Target, a bacterial antibiotic biosynthesis monooxygenase: MFARVLCGKVKPGMWDDYERYYNEKVVPPTQKMKGFQERRLLRSLDNPDEGISISVWKTREDLENYVRSIERQGIVLEGEKLFAGEYSVRDFEIKISTVHIGLF

Starting binder, a nanobody: QVQLVESGGGLVQAGGSLRLSCAVSGRGFSILDVGWFRQAPGKEREFVAGIKGRSGKTYVADSAKGRFTISRDNAKNSVYLQMDSLKPEDTALYYCAANYALTRGDLLRDKFFYYWGQGTQVTVSS

Predicted structure:
Amino acid sequence: MFARVLCGKVKPGMWDDYERYYNEKVVPPTQKMKGFQERRLLRSLDNPDEGISISVWKTREDLENYVRSIERQGIVLEGEKLFAGEYSVRDFEIKISTVHIGLF
Amino acid sequence: QVQLVESGGGLVQAGGSLRLSCAVSGRGFSILDVGWFRQAPGKEREFVAGIKGRSGKTYVADSAKGRFTISRDNAKNSVYLQMDSLKPEDTALYYCAANYALTRGDLLRDKFFYYWGQGTQVTVSS
Repeated sequence: MFARVLCGKVKPGMWDDYERYYNEKVVPPTQKMKGFQERRLLRSLDNPDEGISISVWKTREDLENYVRSIERQGIVLEGEKLFAGEYSVRDFEIKISTVHIGLF
Repeated sequence: QVQLVESGGGLVQAGGSLRLSCAVSGRGFSILDVGWFRQAPGKEREFVAGIKGRSGKTYVADSAKGRFTISRDNAKNSVYLQMDSLKPEDTALYYCAANYALTRGDLLRDKFFYYWGQGTQVTVSS
């Protein structure tokens, strides 16, 4: 499985707008895409304007198809006004993934 | 929706210079990553130079390093490729291409670009 990780800083005071955008514009189109597995939005506890968006894809090709998709164009364009400055995008192969079994 | 139009190609003698322009229409130019690619007859399309939207950071292929410079003008919604010390092997059809939020690795590979211009011909005579 393969992850795309976006790390960036939200404009001061705009975190709630970013969460709303994420839930309304990012989540729905990616849920329907071939090979989509999961998505997480993380807020930094040390710097509350900083966030991480993680999307997980079954195959490398599924991730690459997302990168060149029309859906992604709309996602990135609509979200850009919410960021302060440059954001980074990095791709990873997931080597180990586990889930909580619920025995505790 | 984004449209790209290349201009500035032509015939030039070896050692000469050309400036290619990529005019961008539509929304989001200031965050658009833009790359220049070229294709000579019978060859695969190859990366020449790229520029990141927000940071303006530039990347140039080894074959063009020191000779080609990429730049952007956000006021004119344009990206330029300054080509100096041109050689016959630079003869190709030159395309500008664009997408958003590309990784450094993605920027070097034509398959990650969503928007494409029609191309402008550069011919370098010996």

The site spans a helical stretch of the target from Arg60 to Glu80, the loop from Phe83 to Tyr87, and strand residues Arg4 and Val89 to Asp91. Numbering runs sequentially along each chain and follows no antibody scheme.

All structures and effects here come from computation, with none measured by experiment. Each step makes substitutions in the nanobody and compares the result with the reference, the best design so far.

## Step 1: Ser55 and Tyr100

Problem: Ser55 in CDR2 rests against target Glu86. Tyr100 in CDR3 lies on target Gln73 and Val76, its backbone hydrogen-bonded to Arg72. What follows from Ser55 to Ile with Tyr100 to Asp?

Solution: Computed binding goes down sharply, and the reference stays. No reliable pose emerges, so the cause is uncertain, but a carboxylate may be unwelcome beside nonpolar Val76.

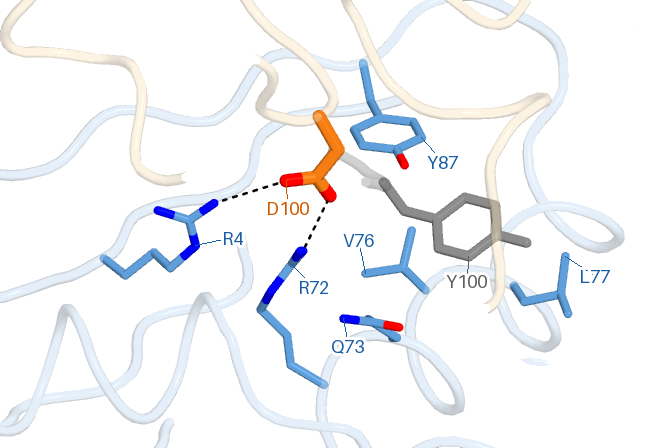
Tyr100 to Asp near target Arg72, Gln73 and Val76, with the old side chain gray, the new one orange and target residues blue. Dashes in these pictures mark polar contacts in a single prediction; the discussion ignores those that don't recur across predictions.

## Step 2: Ile31 and Tyr114

Problem: Ile31 in CDR1 contacts target Leu77 and Glu80, and Tyr114 in CDR3 covers target Ile70 and Gln73. What do Ile31 to Phe and Tyr114 to Arg do?

Solution: Computed binding hardly moves, and neither is kept. Phe31 retains only Glu80. Arg114 lies against Ile70 and hydrogen-bonds to Gln73 and the Arg68 backbone. Gains and losses may cancel.

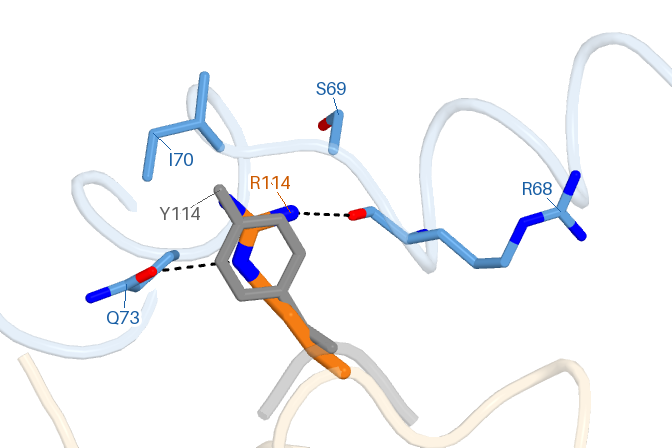
Tyr114 to Arg beside target Arg68, Ile70 and Gln73.

## Step 3: Asp106 and Arg109

Problem: In CDR3, Asp106 forms a salt bridge with target Arg4 but sits near like-charged Asp91. Arg109 is similarly close to target Arg60. How do Asp106 to Ser and Arg109 to Leu fare?

Solution: The pair is predicted to destabilize the complex greatly and is dropped. Two potential repulsions go, along with the salt bridge, but without a dependable pose the loss cannot be traced.

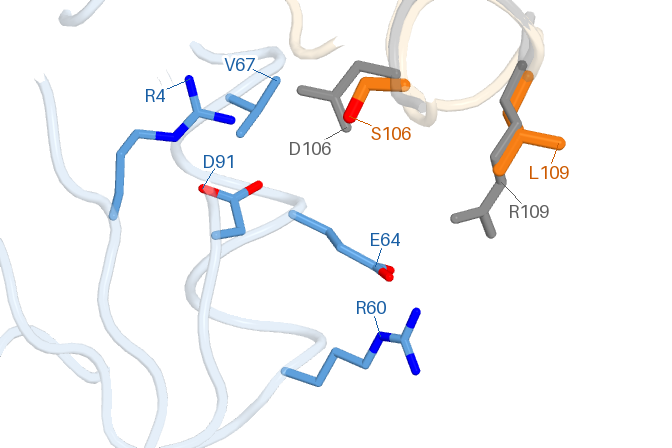
Asp106 to Ser and Arg109 to Leu, with target Arg4, Arg60 and Asp91.

## Step 4: Tyr114 and Tyr115

Problem: Tyr114 sits on target Ile70 and Gln73, while its neighbor Tyr115 grazes Gln73. What comes of Tyr114 to Pro with Tyr115 to Gln?

Solution: Computed binding goes up sharply, making this the new reference. Pro114 only brushes target Arg68 and Gln73, and Gln115 stays at the edge of Gln73, so contacts do not explain the gain. Proline may stiffen the loop in a useful shape, though neither substitution is tested alone.

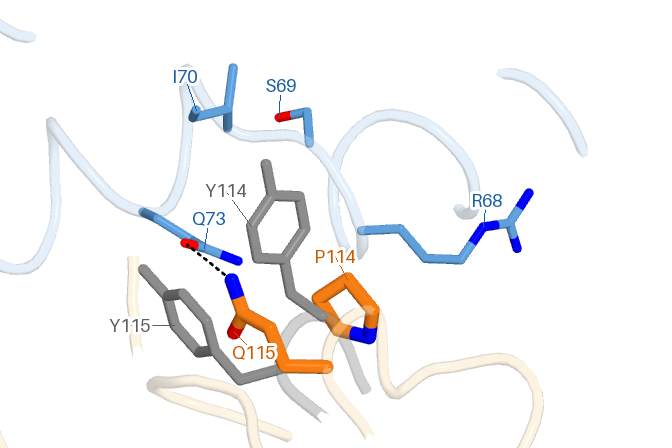
Tyr114 to Pro and Tyr115 to Gln beside target Arg68, Ile70 and Gln73.

## Step 5: Gly28 and Leu102

Problem: Gly28 in CDR1 skims target Leu77, and Leu102 in CDR3 lightly contacts target Val67 and Arg72. What happens with Gly28 to Asp and Leu102 to Ile?

Solution: A large destabilization is predicted, so both are discarded. Asp28 presses on Leu77, and Ile102 remains in light contact. Hydrogen bonds vanish between binder Arg54 and target Glu80, and between binder Ala101 and target Arg4. A charge against leucine, or branching near the backbone at 102, may disturb the loops.

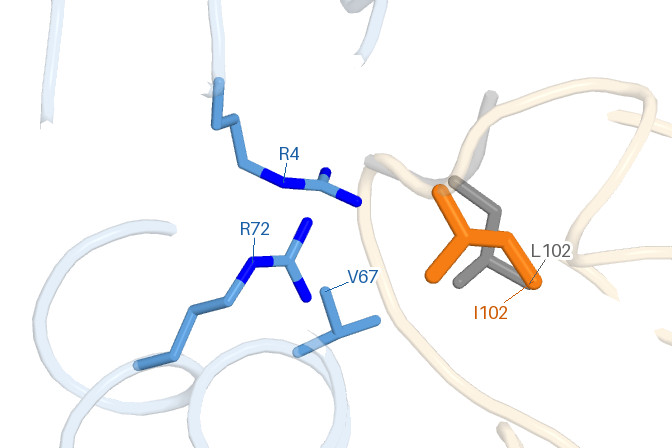
Leu102 to Ile among target Arg4, Val67 and Arg72.

## Step 6: Tyr100 and Lys111

Problem: Tyr100 now covers target Gln73, Val76 and Leu77. Lys111 in CDR3 has a salt bridge to target Glu64 and a backbone hydrogen bond to Arg68. What about Tyr100 to Glu with Lys111 to Asn?

Solution: Computed binding falls steeply, and the reference stands. Glu100 loses Leu77, while Asn111 gives up both bonds and merely brushes Arg68. The missing salt bridge, the acid on a partly nonpolar patch, or both could be responsible.

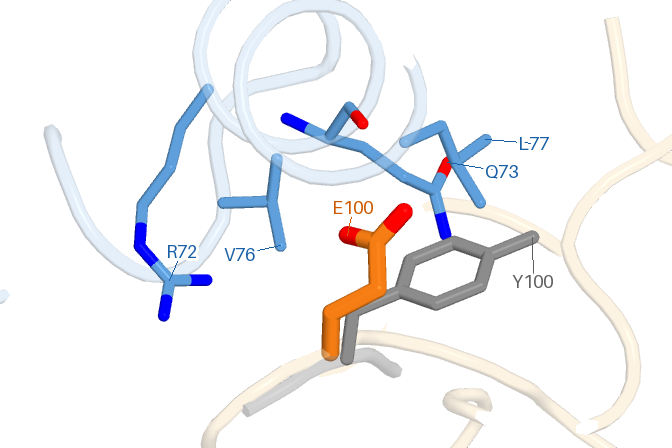
Tyr100 to Glu against target Arg72, Gln73, Val76 and Leu77.

## Step 7: Asn99 and Arg109

Problem: Asn99 in CDR3 hydrogen-bonds to the backbone of target Val67, and Arg109 remains near target Arg60. How does the complex respond to Asn99 to His and Arg109 to Asn?

Solution: It is predicted to be much less stable, and the pair is set aside. His99 keeps the bond, adds one to target Arg72 and leans on Arg68, while Asn109 has no lasting contact. These apparent improvements leave the loss unexplained, although both variants lacking Arg109 do poorly.

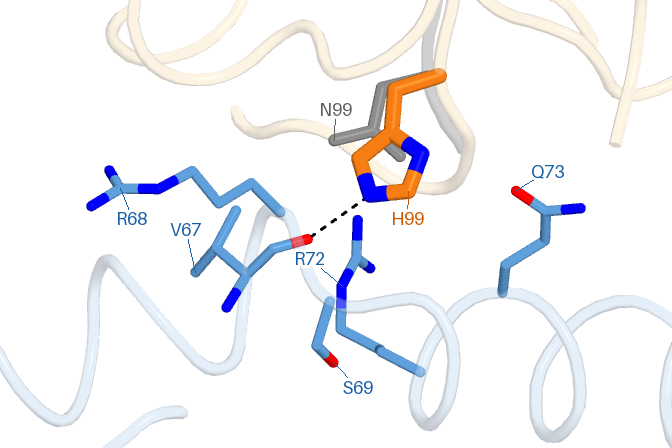
Asn99 to His near target Val67, Arg68 and Arg72.

## Step 8: Arg27

Problem: Arg27 in CDR1 just reaches target Leu77. Does Arg27 to Lys matter?

Solution: Computed binding is essentially unchanged, so arginine stays. Lysine keeps the charge and the same glancing contact, suggesting that little depends on the guanidinium group.

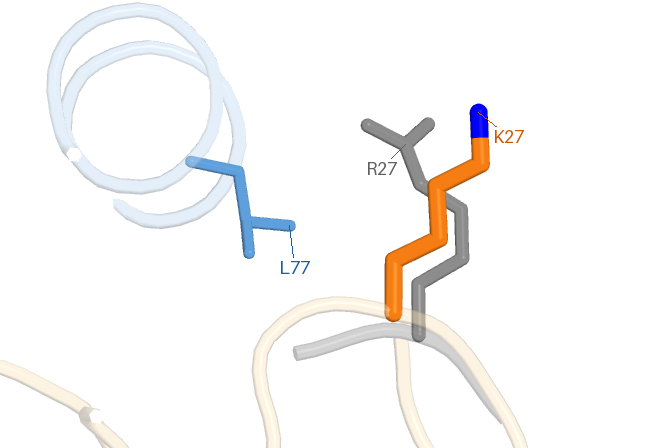
Arg27 to Lys beside target Leu77.

## Step 9: Ser55

Problem: Ser55 rests on target Glu86 and, in this reference, also bonds to it through the backbone. What does Ser55 to Thr do?

Solution: Predicted stability is about the same, and serine is retained. Thr55 still meets Glu86 but lacks the hydrogen bond, which therefore seems dispensable.

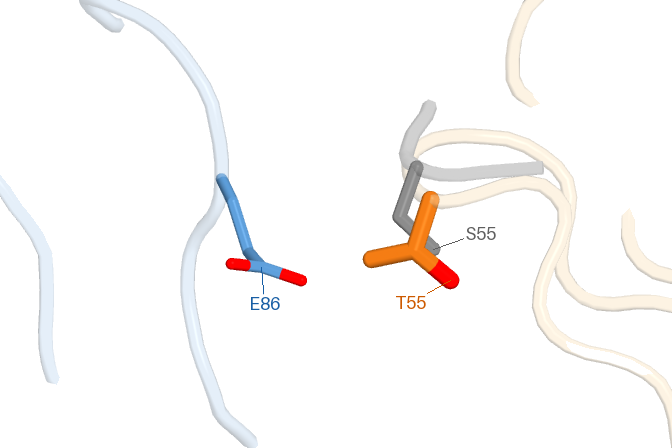
Ser55 to Thr beside target Glu86.

## Step 10: Gly28 and Phe112

Problem: Gly28 lies at the fringe of target Leu77, and Phe112 in CDR3 sits against target Glu64 and Val67. What is the effect of Gly28 to Ala with Phe112 to Trp?

Solution: Computed binding goes down a long way, and neither carries forward. Ala28 grazes target Leu77 and Glu80, and Trp112 keeps the same partners, so contacts reveal little. The larger ring may fit poorly, or CDR1 may need glycine's backbone freedom, which step 5 also removes.

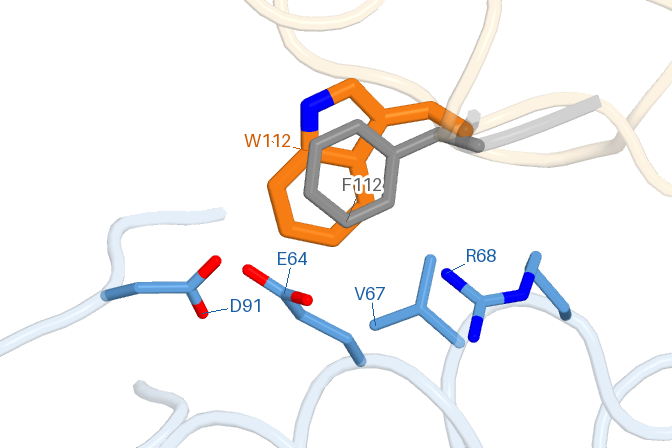
Phe112 to Trp by target Glu64 and Val67.

## Step 11: Arg54 and Leu102

Problem: Arg54 in CDR2 hydrogen-bonds to the backbone of target Glu80, Phe83 and Gly85 and lies along Glu86 and Tyr87. Leu102 brushes target Val67 and Arg72. What do Arg54 to Leu and Leu102 to His bring?

Solution: They are predicted to destabilize the complex severely and are not kept. Leu54 scarcely reaches Glu86, and His102 makes no consistent contact. Leucine's side chain cannot donate hydrogen bonds to backbone carbonyls, a likely cause, though His102 may contribute.

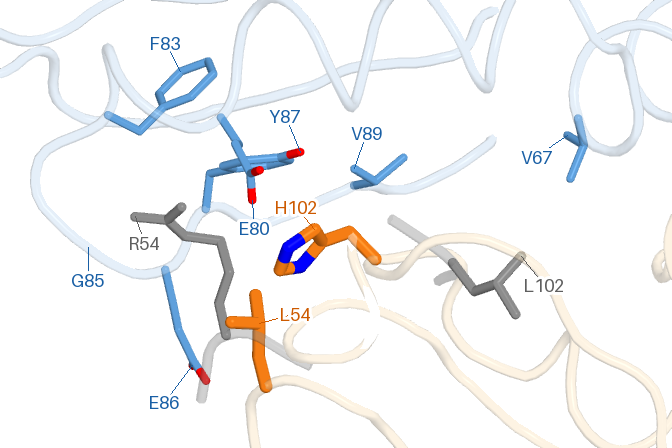
Arg54 to Leu and Leu102 to His, with target Val67, Glu80, Phe83, Gly85 and Glu86.

## Step 12: Asp106

Problem: Asp106 still lies between attraction to target Arg4 and repulsion from target Asp91. Which way does Asp106 to Gln tip the balance?

Solution: Computed binding goes up, and this becomes the reference. Gln106 gives up the salt bridge but hydrogen-bonds to Asp91 and contacts target Val67. Target Arg72 gains a bond to binder Asn99 and loses one to binder Ala101. The neutral amide probably helps by turning a repelling neighbor into a partner, which also suggests that the lost bridge alone does not explain step 3.

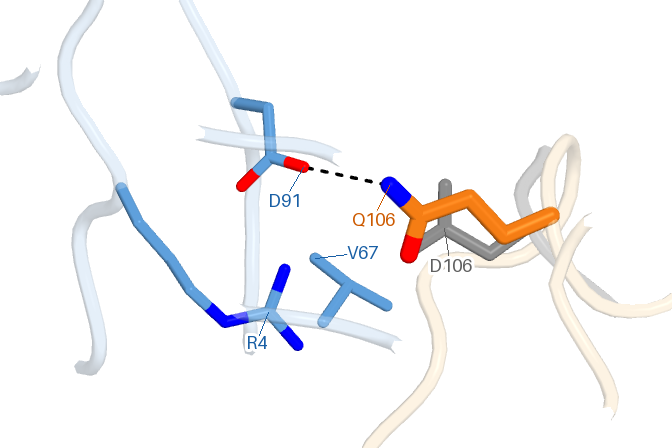
Asp106 to Gln among target Arg4, Val67 and Asp91.

## Step 13: Tyr100 and Phe113

Problem: Tyr100 spans target Gln73, Val76 and Leu77 and bonds to Arg72 through its backbone. Phe113 in CDR3 has no persistent target contact. What results from Tyr100 to Val with Phe113 to Tyr?

Solution: The pair is predicted to stabilize the complex and joins the reference. Val100 preserves all those contacts, and Tyr113 stays clear of the target. Binder Pro114 and Gln115 settle onto target Ile70, and binder Ile31 onto Leu77. A compact hydrophobic residue may allow a closer fit, though Tyr113 could act indirectly.

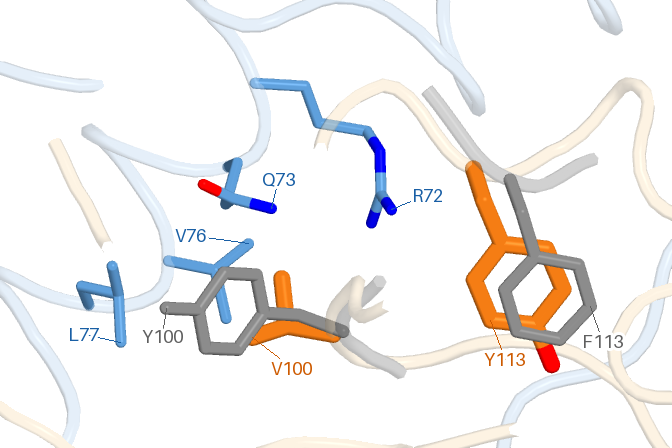
Tyr100 to Val against target Arg72, Gln73, Val76 and Leu77.

## Step 14: Ser30 and Arg54

Problem: Ser30 in CDR1 grazes target Glu80. Arg54 bonds to the backbone of target Glu80 and Gly85 and rests on Glu86 and Tyr87. How do Ser30 to Phe and Arg54 to Leu turn out?

Solution: Computed binding drops heavily, so the reference holds. No trustworthy pose is found. The parallel with step 11 points to losing arginine's hydrogen bonds, but bulky Phe30 cannot be excluded.

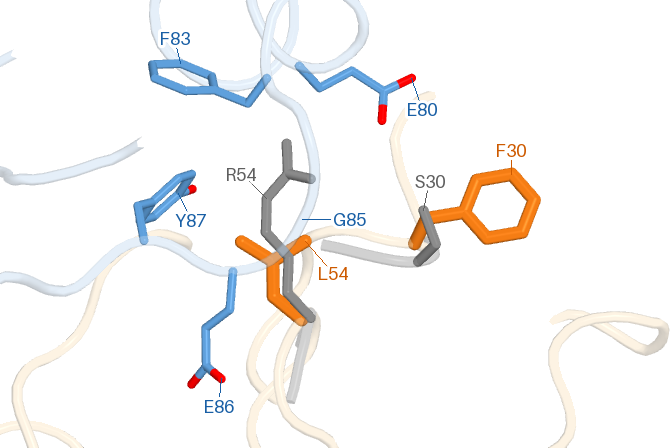
Arg54 to Leu and Ser30 to Phe, overlaid on the reference pose with target Glu80, Gly85, Glu86 and Tyr87.

## Step 15: Asn99 and Gln115

Problem: Asn99 now hydrogen-bonds to target Arg72, Gln73 and the Val67 backbone, while Gln115 leans on target Ile70. What follows from Asn99 to Val with Gln115 to Leu?

Solution: Strong destabilization is predicted, and both are dropped. Val99 only skims its former partners, and Leu115 barely reaches Ile70 and Gln73. Losing the amide's hydrogen bonds at 99 is a plausible cause, although step 7 suggests that such bonds are no guarantee.

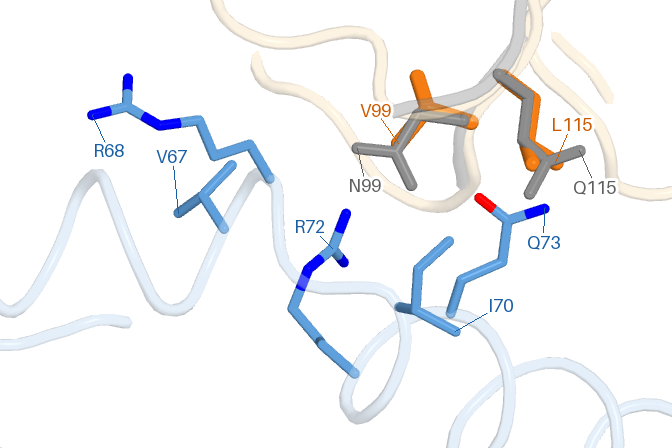
Asn99 to Val and Gln115 to Leu, with target Val67, Ile70, Arg72 and Gln73.

## Step 16: Ile31

Problem: Ile31 contacts target Val76, Leu77 and Glu80. What does Ile31 to Gln change?

Solution: Computed binding stays roughly level, and isoleucine remains. Gln31 keeps only Glu80, but binder Leu32 now meets Leu77, perhaps making up the difference.

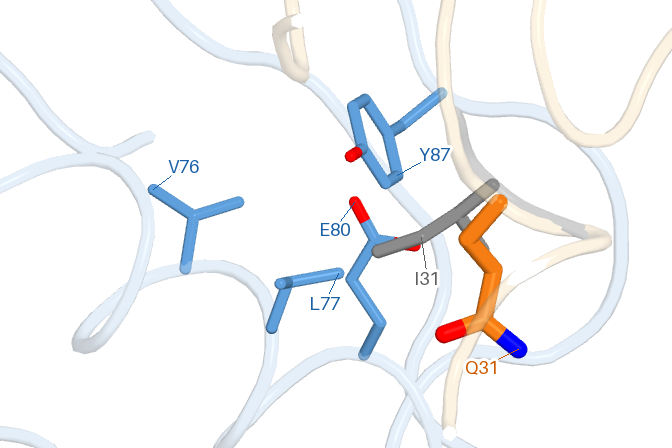
Ile31 to Gln near target Val76, Leu77 and Glu80.

## What this target favors

The best design comes from step 13. It carries Tyr100 to Val, Asp106 to Gln, Phe113 to Tyr, Tyr114 to Pro and Tyr115 to Gln, and its predicted binding is far above that of the start.

Final sequence: QVQLVESGGGLVQAGGSLRLSCAVSGRGFSILDVGWFRQAPGKEREFVAGIKGRSGKTYVADSAKGRFTISRDNAKNSVYLQMDSLKPEDTALYYCAANVALTRGQLLRDKFYPQWGQGTQVTVSS

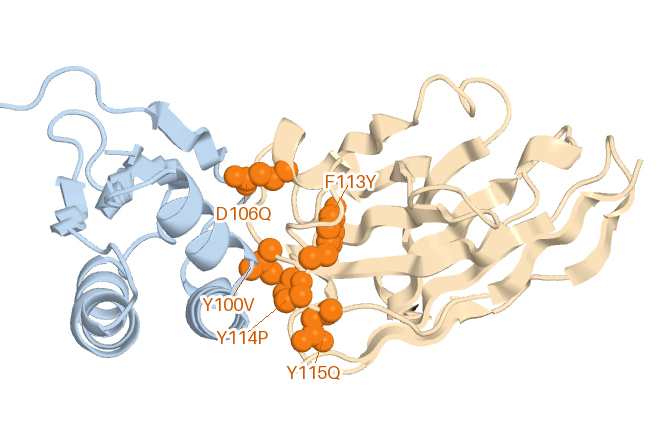
The final complex, with the target pale blue, the binder pale orange and the changed side chains as orange spheres.

The predictions favor an interface carried by CDR3 and anchored in CDR2 by Arg54, which bonds to the backbone of target Glu80 and Gly85. In CDR3 they favor small, polar Asn99 for target Val67, Arg72 and Gln73, compact hydrophobic Val100 on target Val76 and Leu77, and neutral Gln106 facing target Asp91. Positive Lys111 and aromatic Phe112 meet target Glu64, while Pro114 and Gln115 rest on target Ile70. Binder positions 27, 31 and 55 tolerate the substitutions tried singly, without gain.

The predictions disfavor acids at binder position 100, nonpolar residues at 54 or 99, a larger ring at 112, and replacing Gly28, Leu102, Arg109 or Lys111. These cautions all come from paired substitutions, so the share of each position remains uncertain.